Q: The target is a DUF7716 domain-containing protein from Gammaproteobacteria.

Target sequence: MKLINVITDRSSLDESYTIYATTPWTKNSECVVEYEPDDGALPDAAKINGMKYFIEVFLLNEFVEGWLANSNVKPSDEEICQRVIYYAQNDA

Starting nanobody sequence: QVQLVESGGGVVQPGRSLRLSCAASGFTGRLSLDGWYRQAPGKQRELVASIQLPRGTTNYADSVKGRFTISRDNSKNTMYLQMNSLKPEDTAVYYCAKSTRLGGESETYWGQGTQVTVSS

Structure prediction before any mutation:
């Protein structure tokens, strides 16, 4: 799956799951959506594909909702994706 | 420098209680997990209890469910393990751990450990 498509279709994702993506993160990064182990380790699907923790689905939805509520102009899917990547990289 | 200091360990009789504390200082980054682990002689270190953040989901090893409770004091960056109904098989060195995440990188910090011995 491509990261931009997962972020764009975020409403279809199980909020209890976590997104993992290949670094460096771009809109075209390959990603998987998996349940995070209880100890916070990488799930096997992420390890096999050389992926890193990106963001939990519930946190993605909360962040985007808050950002869109403060935006006067509707952002494009690419702008949303770039903003989410920035947030995941910088915790801001 | 990040420092984690466990306290509250000791020698107790079966059926008694102990409360472990883990005080953190110098901690930076986004906290993703607070955890208590233990290691008995000749055994692998095992997860006893954890809090996954930011949601606050708690997890327990089956062997301690209903007896142990993990908690946090957010104002002091301190976590606790309340250990009730202690058994000889709970004898181990107990370690606190804290994990952070930033930009796809994660880091786990460990305390030095505190001994818990349950014997008659």
């Amino acid at each position: 799956m491509k990261l931009i498509n997962v972020i764009t279709d975020r409403s279809s994702l199980d909020e209890s799951y976590t997104i993992y993506a290949t670094t460096p993160w771009t809109k075209n990064s390959e990603c998987v959506v998996e349940y995070e182990p209880d100890d916070g380790a990488l799930p096997d699907a992420a390890k096999i594909n050389g992926m890193k923790y990106f963001i939990e689905v519930f946190l993605l939805n909360e962040f985007v909702e808050g950002w869109l509520a403060n935006s006067n102009v509707k952002p494009s899917d690419e702008e949303i994706c770039q903003r989410v990547i920035y947030y995941a990289q910088n915790d801001a | 420098q990040v420092q984690l200091v466990e306290s509250g360990g000791g020698v107790v009789q079966p059926g008694r209680s102990l409360r472990l504390s883990c005080a953190a200082s110098g901690f930076t980054g986004r906290l993703s997990l607070d955890g208590w682990y233990r290691q008995a002689p000749g055994k692998q270190r095992e997860l006893v209890a954890s809090i996954q953040l930011p949601r606050g989901t708690t997890n327990y090893a089956d062997s301690v469910k209903g007896r142990f409770t993990i908690s946090r004091d957010n104002s002091k960056n301190t976590m606790y393990l309340q250990m009730n109904s202690l058994k000889p098989e709970d004898t181990a060195v107990y370690y606190c751990a804290k994990s952070t995440r930033l930009g796809g990188e994660s880091e786990t910090y460990w305390g030095q450990g505190t001994q818990v011995t349950v014997s008659s």

A: All structures and outcomes here are computed predictions, untested by experiment.

Q: With each chain numbered sequentially, the binder's Gly103, in CDR3, forms a backbone-to-backbone hydrogen bond with target Ala88. What does serine in place of Gly103 do?

A: It is predicted to be deleterious, so glycine stays. The variant has no reliable pose to inspect, but a close backbone approach to this target helix may need glycine's small size or flexibility.

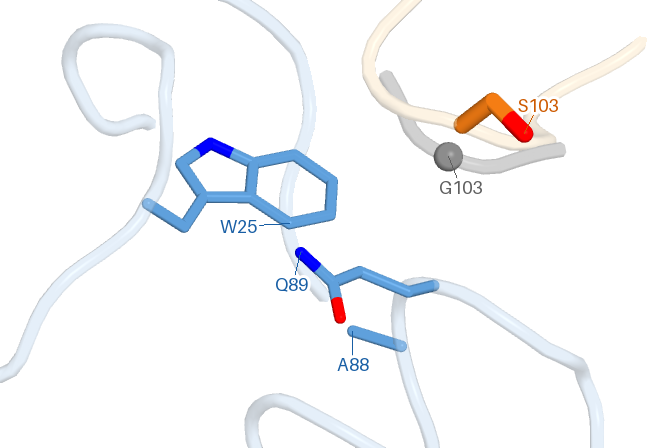
Serine (orange) in place of the binder's Gly103 (gray), with target Trp25, Ala88 and Gln89 in blue. The close-ups each come from a single predicted structure, whose polar contacts are dashed; the text counts only contacts that most of the models share.

Q: In CDR1, Leu33 rests against target Asp39. How does threonine in place of Leu33 fare?

A: It scores below the starting design and is dropped. The modelled complex is too uncertain to give contacts; perhaps the shorter threonine cannot reach the target loop as leucine does.

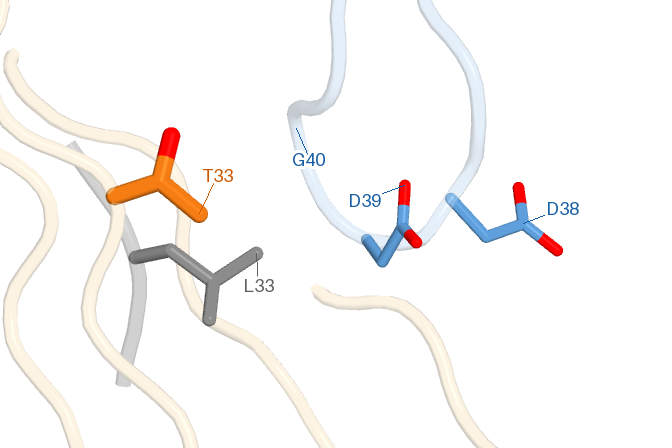
Threonine in place of the binder's Leu33, with target Asp38, Asp39 and Gly40.

Q: Its CDR1 neighbor Ser32 has no consistent contact with the target. What about phenylalanine in place of Ser32?

A: Predicted affinity rises sharply, making this the best design so far. The ring only grazes target Glu36 and Gly40, and binder Gln52 loses its packing against target Asp38. Those contacts hardly explain so large a gain, though the ring may fill space beside the target loop or steady CDR1.

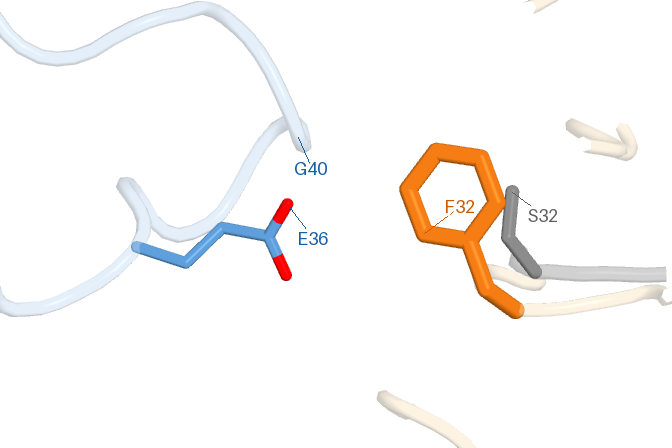
Phenylalanine in place of the binder's Ser32, with target Glu36 and Gly40.

Q: Ser50, in CDR2, hydrogen-bonds to the backbone of target Asp38. What happens with lysine in place of Ser50?

A: The calculation disfavors it, and serine stays. Lysine keeps the bond and adds packing against Asp38, but binder Leu33 and Leu47 lose contact with target Asp39 and Asp38, respectively. Binder Arg30 also shifts its salt bridge from target Glu56 to Asp91. The longer side chain may disturb its neighbors despite a charge that suits this acidic loop.

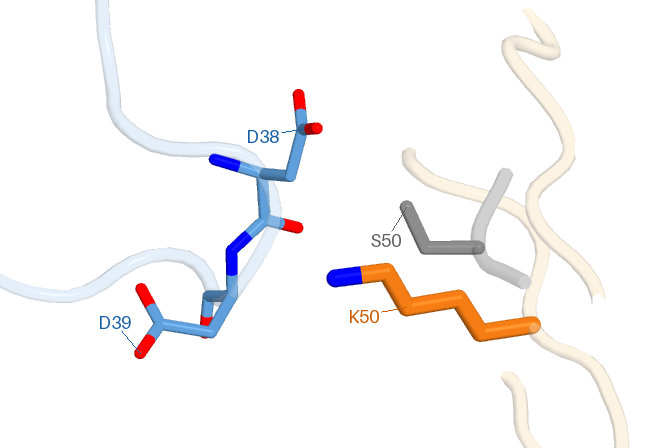
Lysine in place of the binder's Ser50, with target Asp38 and Asp39.

Q: Leu102, in CDR3, lies against target Asn90. And arginine in place of Leu102?

A: That is predicted to be neutral and is not carried forward. Arginine finds no steady partner, which suggests that leucine's contact contributes little.

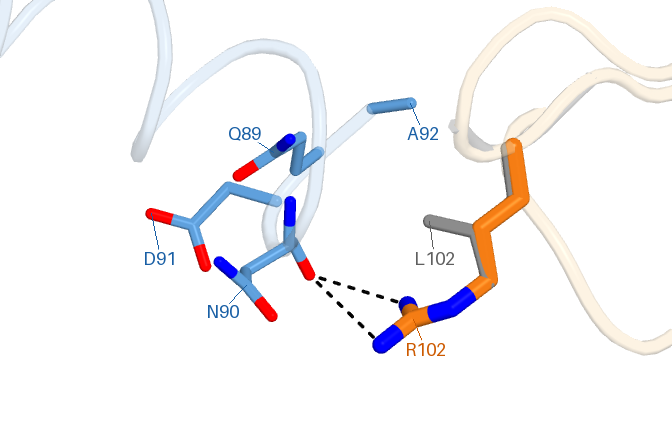
Arginine in place of the binder's Leu102, with target Gln89, Asn90, Asp91 and Ala92.

Q: The binder's Phe32 just brushes target Glu36 and Gly40. What does threonine in place of Phe32 give?

A: The variant is expected to be a much weaker binder, so phenylalanine stays. No dependable pose emerges, hinting that the ring matters more than its light contacts imply.

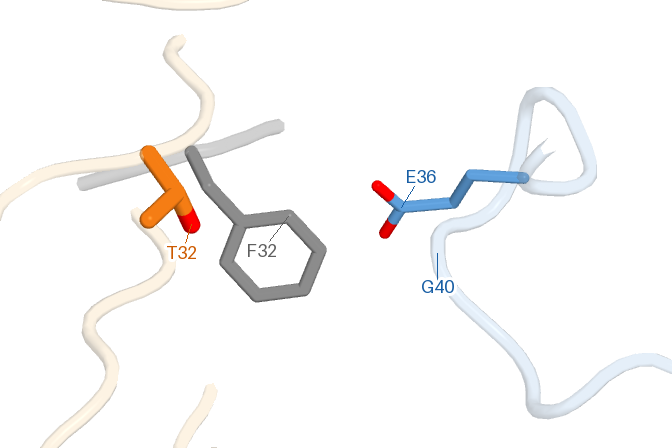
Threonine in place of the binder's Phe32, with target Glu36 and Gly40.

Q: In CDR2, Pro54 sits against target Phe58. How about leucine in place of Pro54?

A: It is predicted to be beneficial and joins Phe32 in the best design so far. Leucine keeps the Phe58 contact and also reaches target Glu36 and Glu56. Elsewhere, binder Arg55 gains a hydrogen bond to target Tyr35, binder Arg30 trades target Glu56 for Asp91 and Leu59, and framework Leu47 leaves target Asp38 and Asp39. Leucine's longer reach or freer backbone may let the interface settle differently.

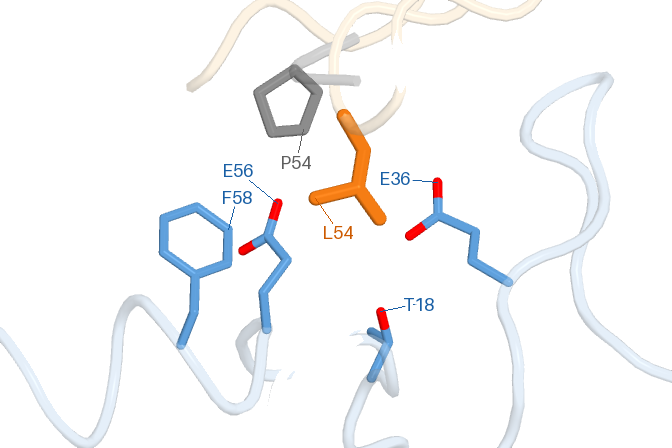
Leucine in place of the binder's Pro54, with the earlier binder overlaid on the new pose and target Thr18, Glu36, Glu56 and Phe58 drawn.

Q: The binder's Leu102 now touches target Gln89, Asn90 and Asp91. What comes of tyrosine in place of Leu102?

A: Predicted affinity is about unchanged, and leucine is retained. Tyrosine contacts Asn90 and Asp91. Among other shifts, binder Glu105 gains a salt bridge to target Lys52, while binder Gly103 loses its bond to target Ala88. Gains and losses may cancel at this apparently tolerant position.

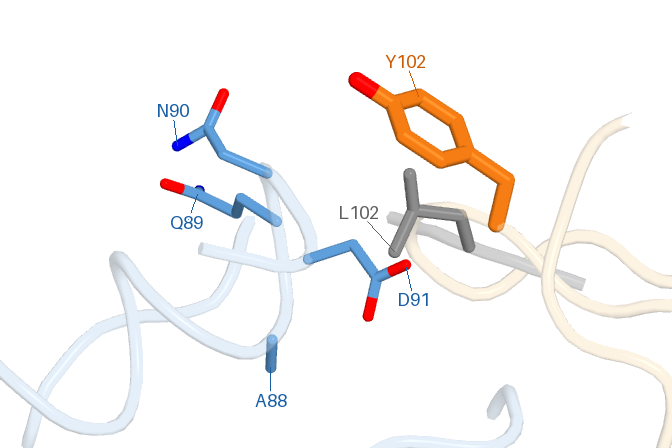
Tyrosine in place of the binder's Leu102, with target Ala88, Gln89, Asn90 and Asp91.

Q: Arg101, in CDR3, forms salt bridges with target Glu36 and Glu56 and leans on target Tyr53. What about tyrosine in place of Arg101?

A: It scores far below the best design so far, so arginine stays. Tyrosine still meets Tyr53 and hydrogen-bonds to target Glu36 and the backbone of target Gly40. Being neutral, it cannot form the salt bridges, which probably accounts for much of the loss.

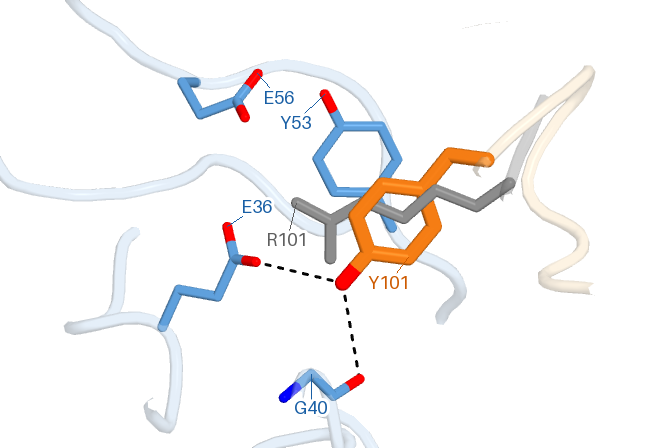
Tyrosine in place of the binder's Arg101, with target Glu36, Gly40, Tyr53 and Glu56.

Q: With Leu54 in the binder, its Phe32 rests on target Gly40. How does threonine in place of Phe32 do in this setting?

A: Predicted affinity falls steeply, and the substitution is dropped. Threonine makes no lasting target contact, probably because it is too short to span the gap to Gly40.

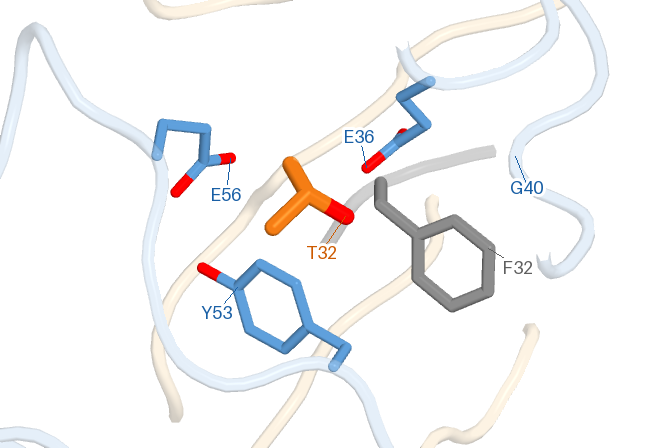
Threonine in place of the binder's Phe32, with target Glu36, Gly40, Tyr53 and Glu56.

Q: And serine in place of Phe32, returning the binder's starting residue to that spot by target Gly40?

A: The calculation strongly disfavors it. Serine has no steady contact, and a new hydrogen bond from binder Arg55 to the backbone of target Ser16 does not compensate. The binder seems to need the ring even with Leu54 present, and keeps it.

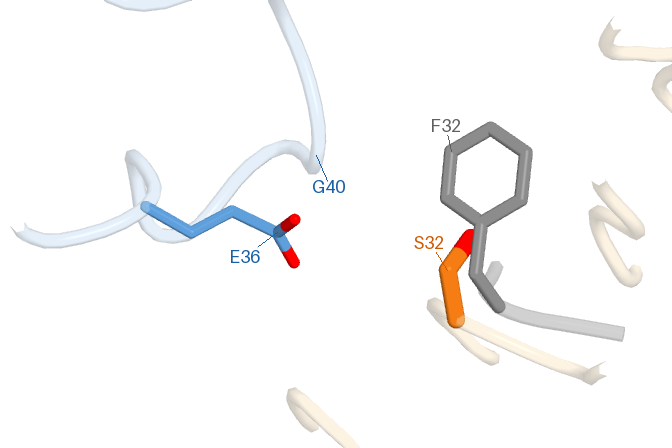
Serine in place of the binder's Phe32, with target Glu36 and Gly40.

Q: What does lysine in place of Arg101 do, where the binder pairs with target Glu36 and Glu56 and touches Tyr53?

A: It is predicted to be highly deleterious, so arginine remains. Lysine keeps the Glu36 bridge and the Tyr53 contact and bonds to the backbone of target Gly40, but misses Glu56. Positive charge alone seems insufficient; arginine's broad guanidinium group may be what spans the glutamates.

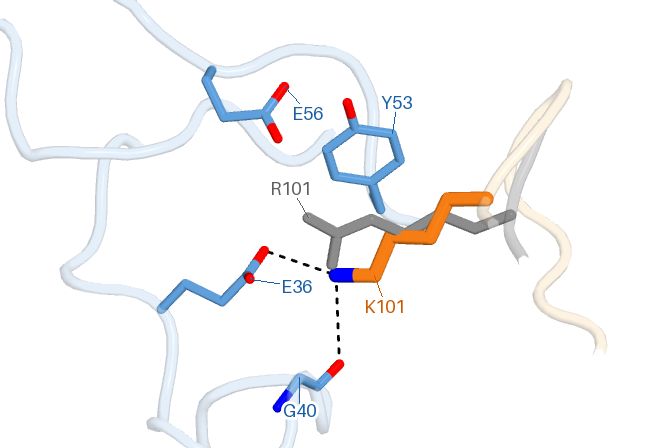
Lysine in place of the binder's Arg101, with target Glu36, Gly40, Tyr53 and Glu56.

Q: Arg55, in CDR2, packs against and hydrogen-bonds to target Tyr35, bonds to the backbone of target Glu36, and forms a salt bridge with target Asp38. What follows from glycine in place of Arg55?

A: A much weaker binder is expected, and arginine is kept. Glycine holds none of those contacts, although binder Ser50 and Asn59 gain hydrogen bonds to target Asp38. Removing the side chain likely costs charge pairing and may also loosen CDR2.

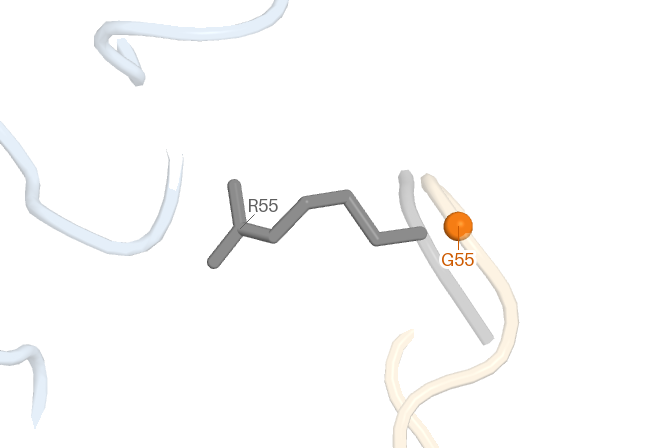
Glycine in place of the binder's Arg55, with the earlier binder overlaid on the new pose.

Q: How does isoleucine in place of Phe32 fare at the binder's contact with target Gly40?

A: It scores far below the best design so far and is set aside. Isoleucine has no consistent target contact, and binder Leu102 loses touch with target Gln89. Taken with serine and threonine, this suggests that the position needs the ring's reach or flat shape, beyond mere hydrophobicity.

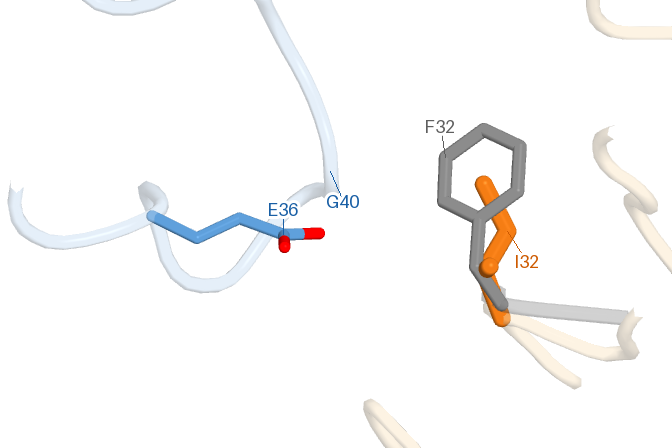
Isoleucine in place of the binder's Phe32, with target Glu36 and Gly40.

Q: Gln52, in CDR2, hydrogen-bonds to the backbone of target Pro37 and touches target Asp38. What about phenylalanine in place of Gln52?

A: The calculation favors it, and the variant becomes the best design so far. The ring gives up the hydrogen bond and lies against target Glu36 and Asp38. Binder Leu47 regains target Asp38 and Asp39, and binder Ser50 bonds to the Asp38 backbone, while binder Arg30 and Arg55 release target Leu59 and Tyr35, respectively. Closer packing along the acidic loop plausibly outweighs those losses.

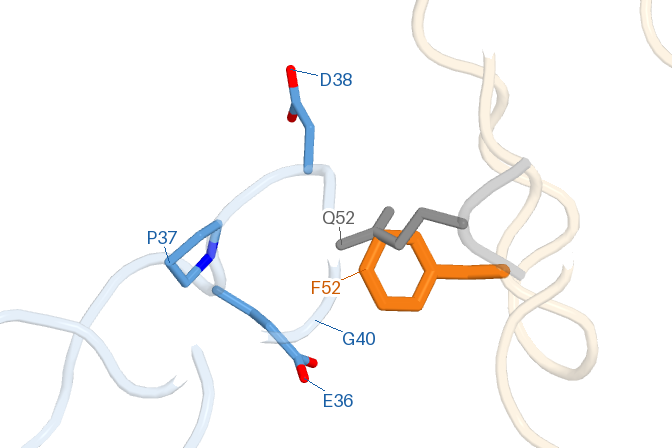
Phenylalanine in place of the binder's Gln52, with target Glu36, Pro37, Asp38 and Gly40.

Q: In this design, binder Arg101 still bridges target Glu36 and Glu56 and contacts Tyr53. What does tyrosine in place of Arg101 do here?

A: Predicted affinity falls, so arginine stays. Tyrosine hydrogen-bonds to Glu36 and packs against it and Tyr53, while binder Leu47 loses its hold on the target loop. Binder Arg30 picks up target Glu56, but that apparently cannot replace the lost salt bridges.

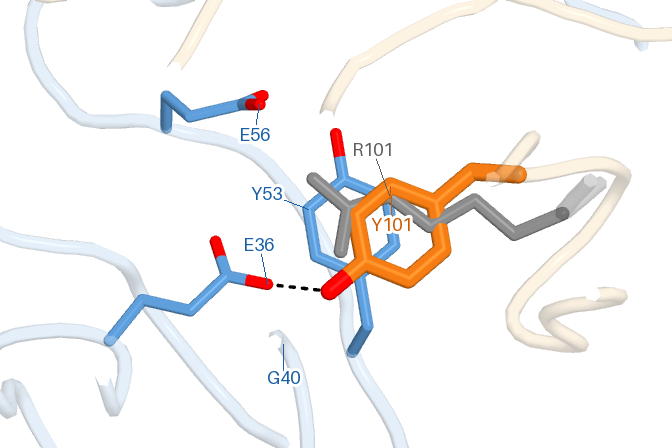
Tyrosine in place of the binder's Arg101, with target Glu36, Gly40, Tyr53 and Glu56.

Q: Arg30, in CDR1, lies against target Asp91 and forms a salt bridge with it. What happens with glycine in place of Arg30?

A: It is predicted to be strongly deleterious and is not kept. Glycine makes no steady target contact, so the cost probably reflects the lost pairing with Asp91, perhaps along with a floppier CDR1.

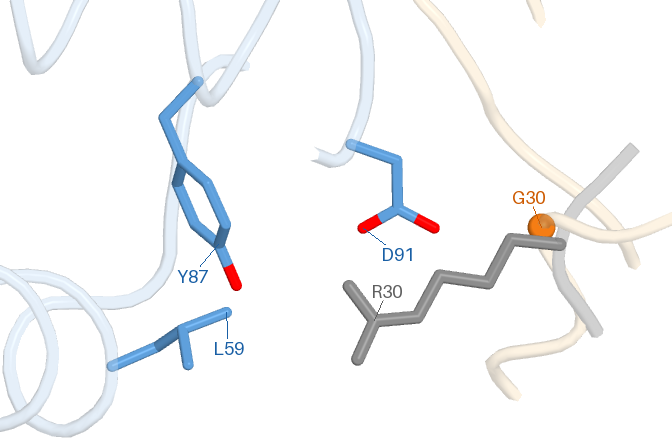
Glycine in place of the binder's Arg30, with target Leu59, Tyr87 and Asp91.

Q: And isoleucine in place of Arg30, at the binder's same contact with target Asp91?

A: This variant is expected to bind much more weakly, so arginine stays. Isoleucine still touches Asp91, and binder Glu105 gains a salt bridge to target Lys52, but the bridge to Asp91 is gone. Packing without the charge appears inadequate here.

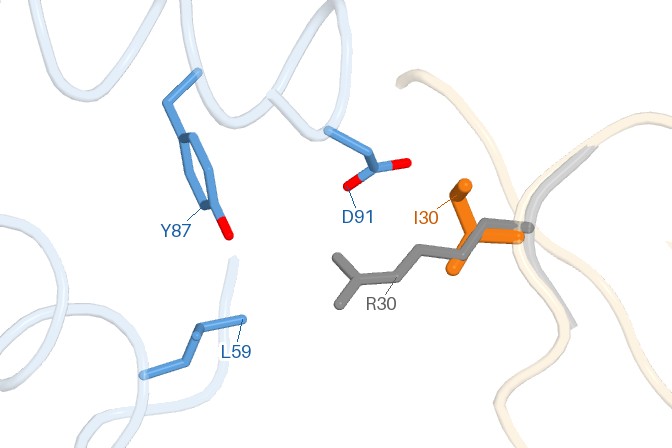
Isoleucine in place of the binder's Arg30, with target Leu59, Tyr87 and Asp91.

Q: Which design ranks highest overall?

A: The one with phenylalanine in place of Ser32, phenylalanine in place of Gln52 and leucine in place of Pro54. It scores far above the starting design, and its interface is modelled with confidence.

Final sequence: QVQLVESGGGVVQPGRSLRLSCAASGFTGRLFLDGWYRQAPGKQRELVASIFLLRGTTNYADSVKGRFTISRDNSKNTMYLQMNSLKPEDTAVYYCAKSTRLGGESETYWGQGTQVTVSS

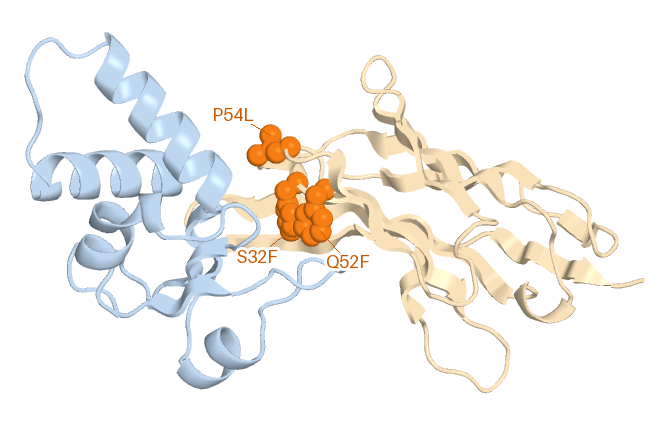
The whole final complex, with the target pale blue, the binder pale orange and its substituted Phe32, Phe52 and Leu54 side chains as orange spheres.

Q: What does this target want from a binder?

A: The predictions favor arginines facing its acidic residues: binder Arg101 between target Glu36 and Glu56, and binder Arg30 at target Asp91. They also favor keeping binder Arg55, whose partners vary and in the final model are target Phe58 and the backbone of Glu15.

Along the target loop from Glu36 to Gly40, they favor aromatic rings at binder positions 32 and 52, accompanied by binder Leu33, Leu47, Asn59 and a small hydrogen-bonding Ser50. Leucine is preferred to proline at binder position 54, though it is not among the final model's steady contacts. Glycine suits binder position 103 beside target Ala88, while binder position 102 tolerates leucine, arginine or tyrosine.

In the binder, the predictions argue against smaller, nonaromatic residues at 32, threonine at 33, lysine at 50 and serine at 103. They also disfavor every tested replacement of Arg30, Arg55 or Arg101, even lysine at 101, which keeps the charge.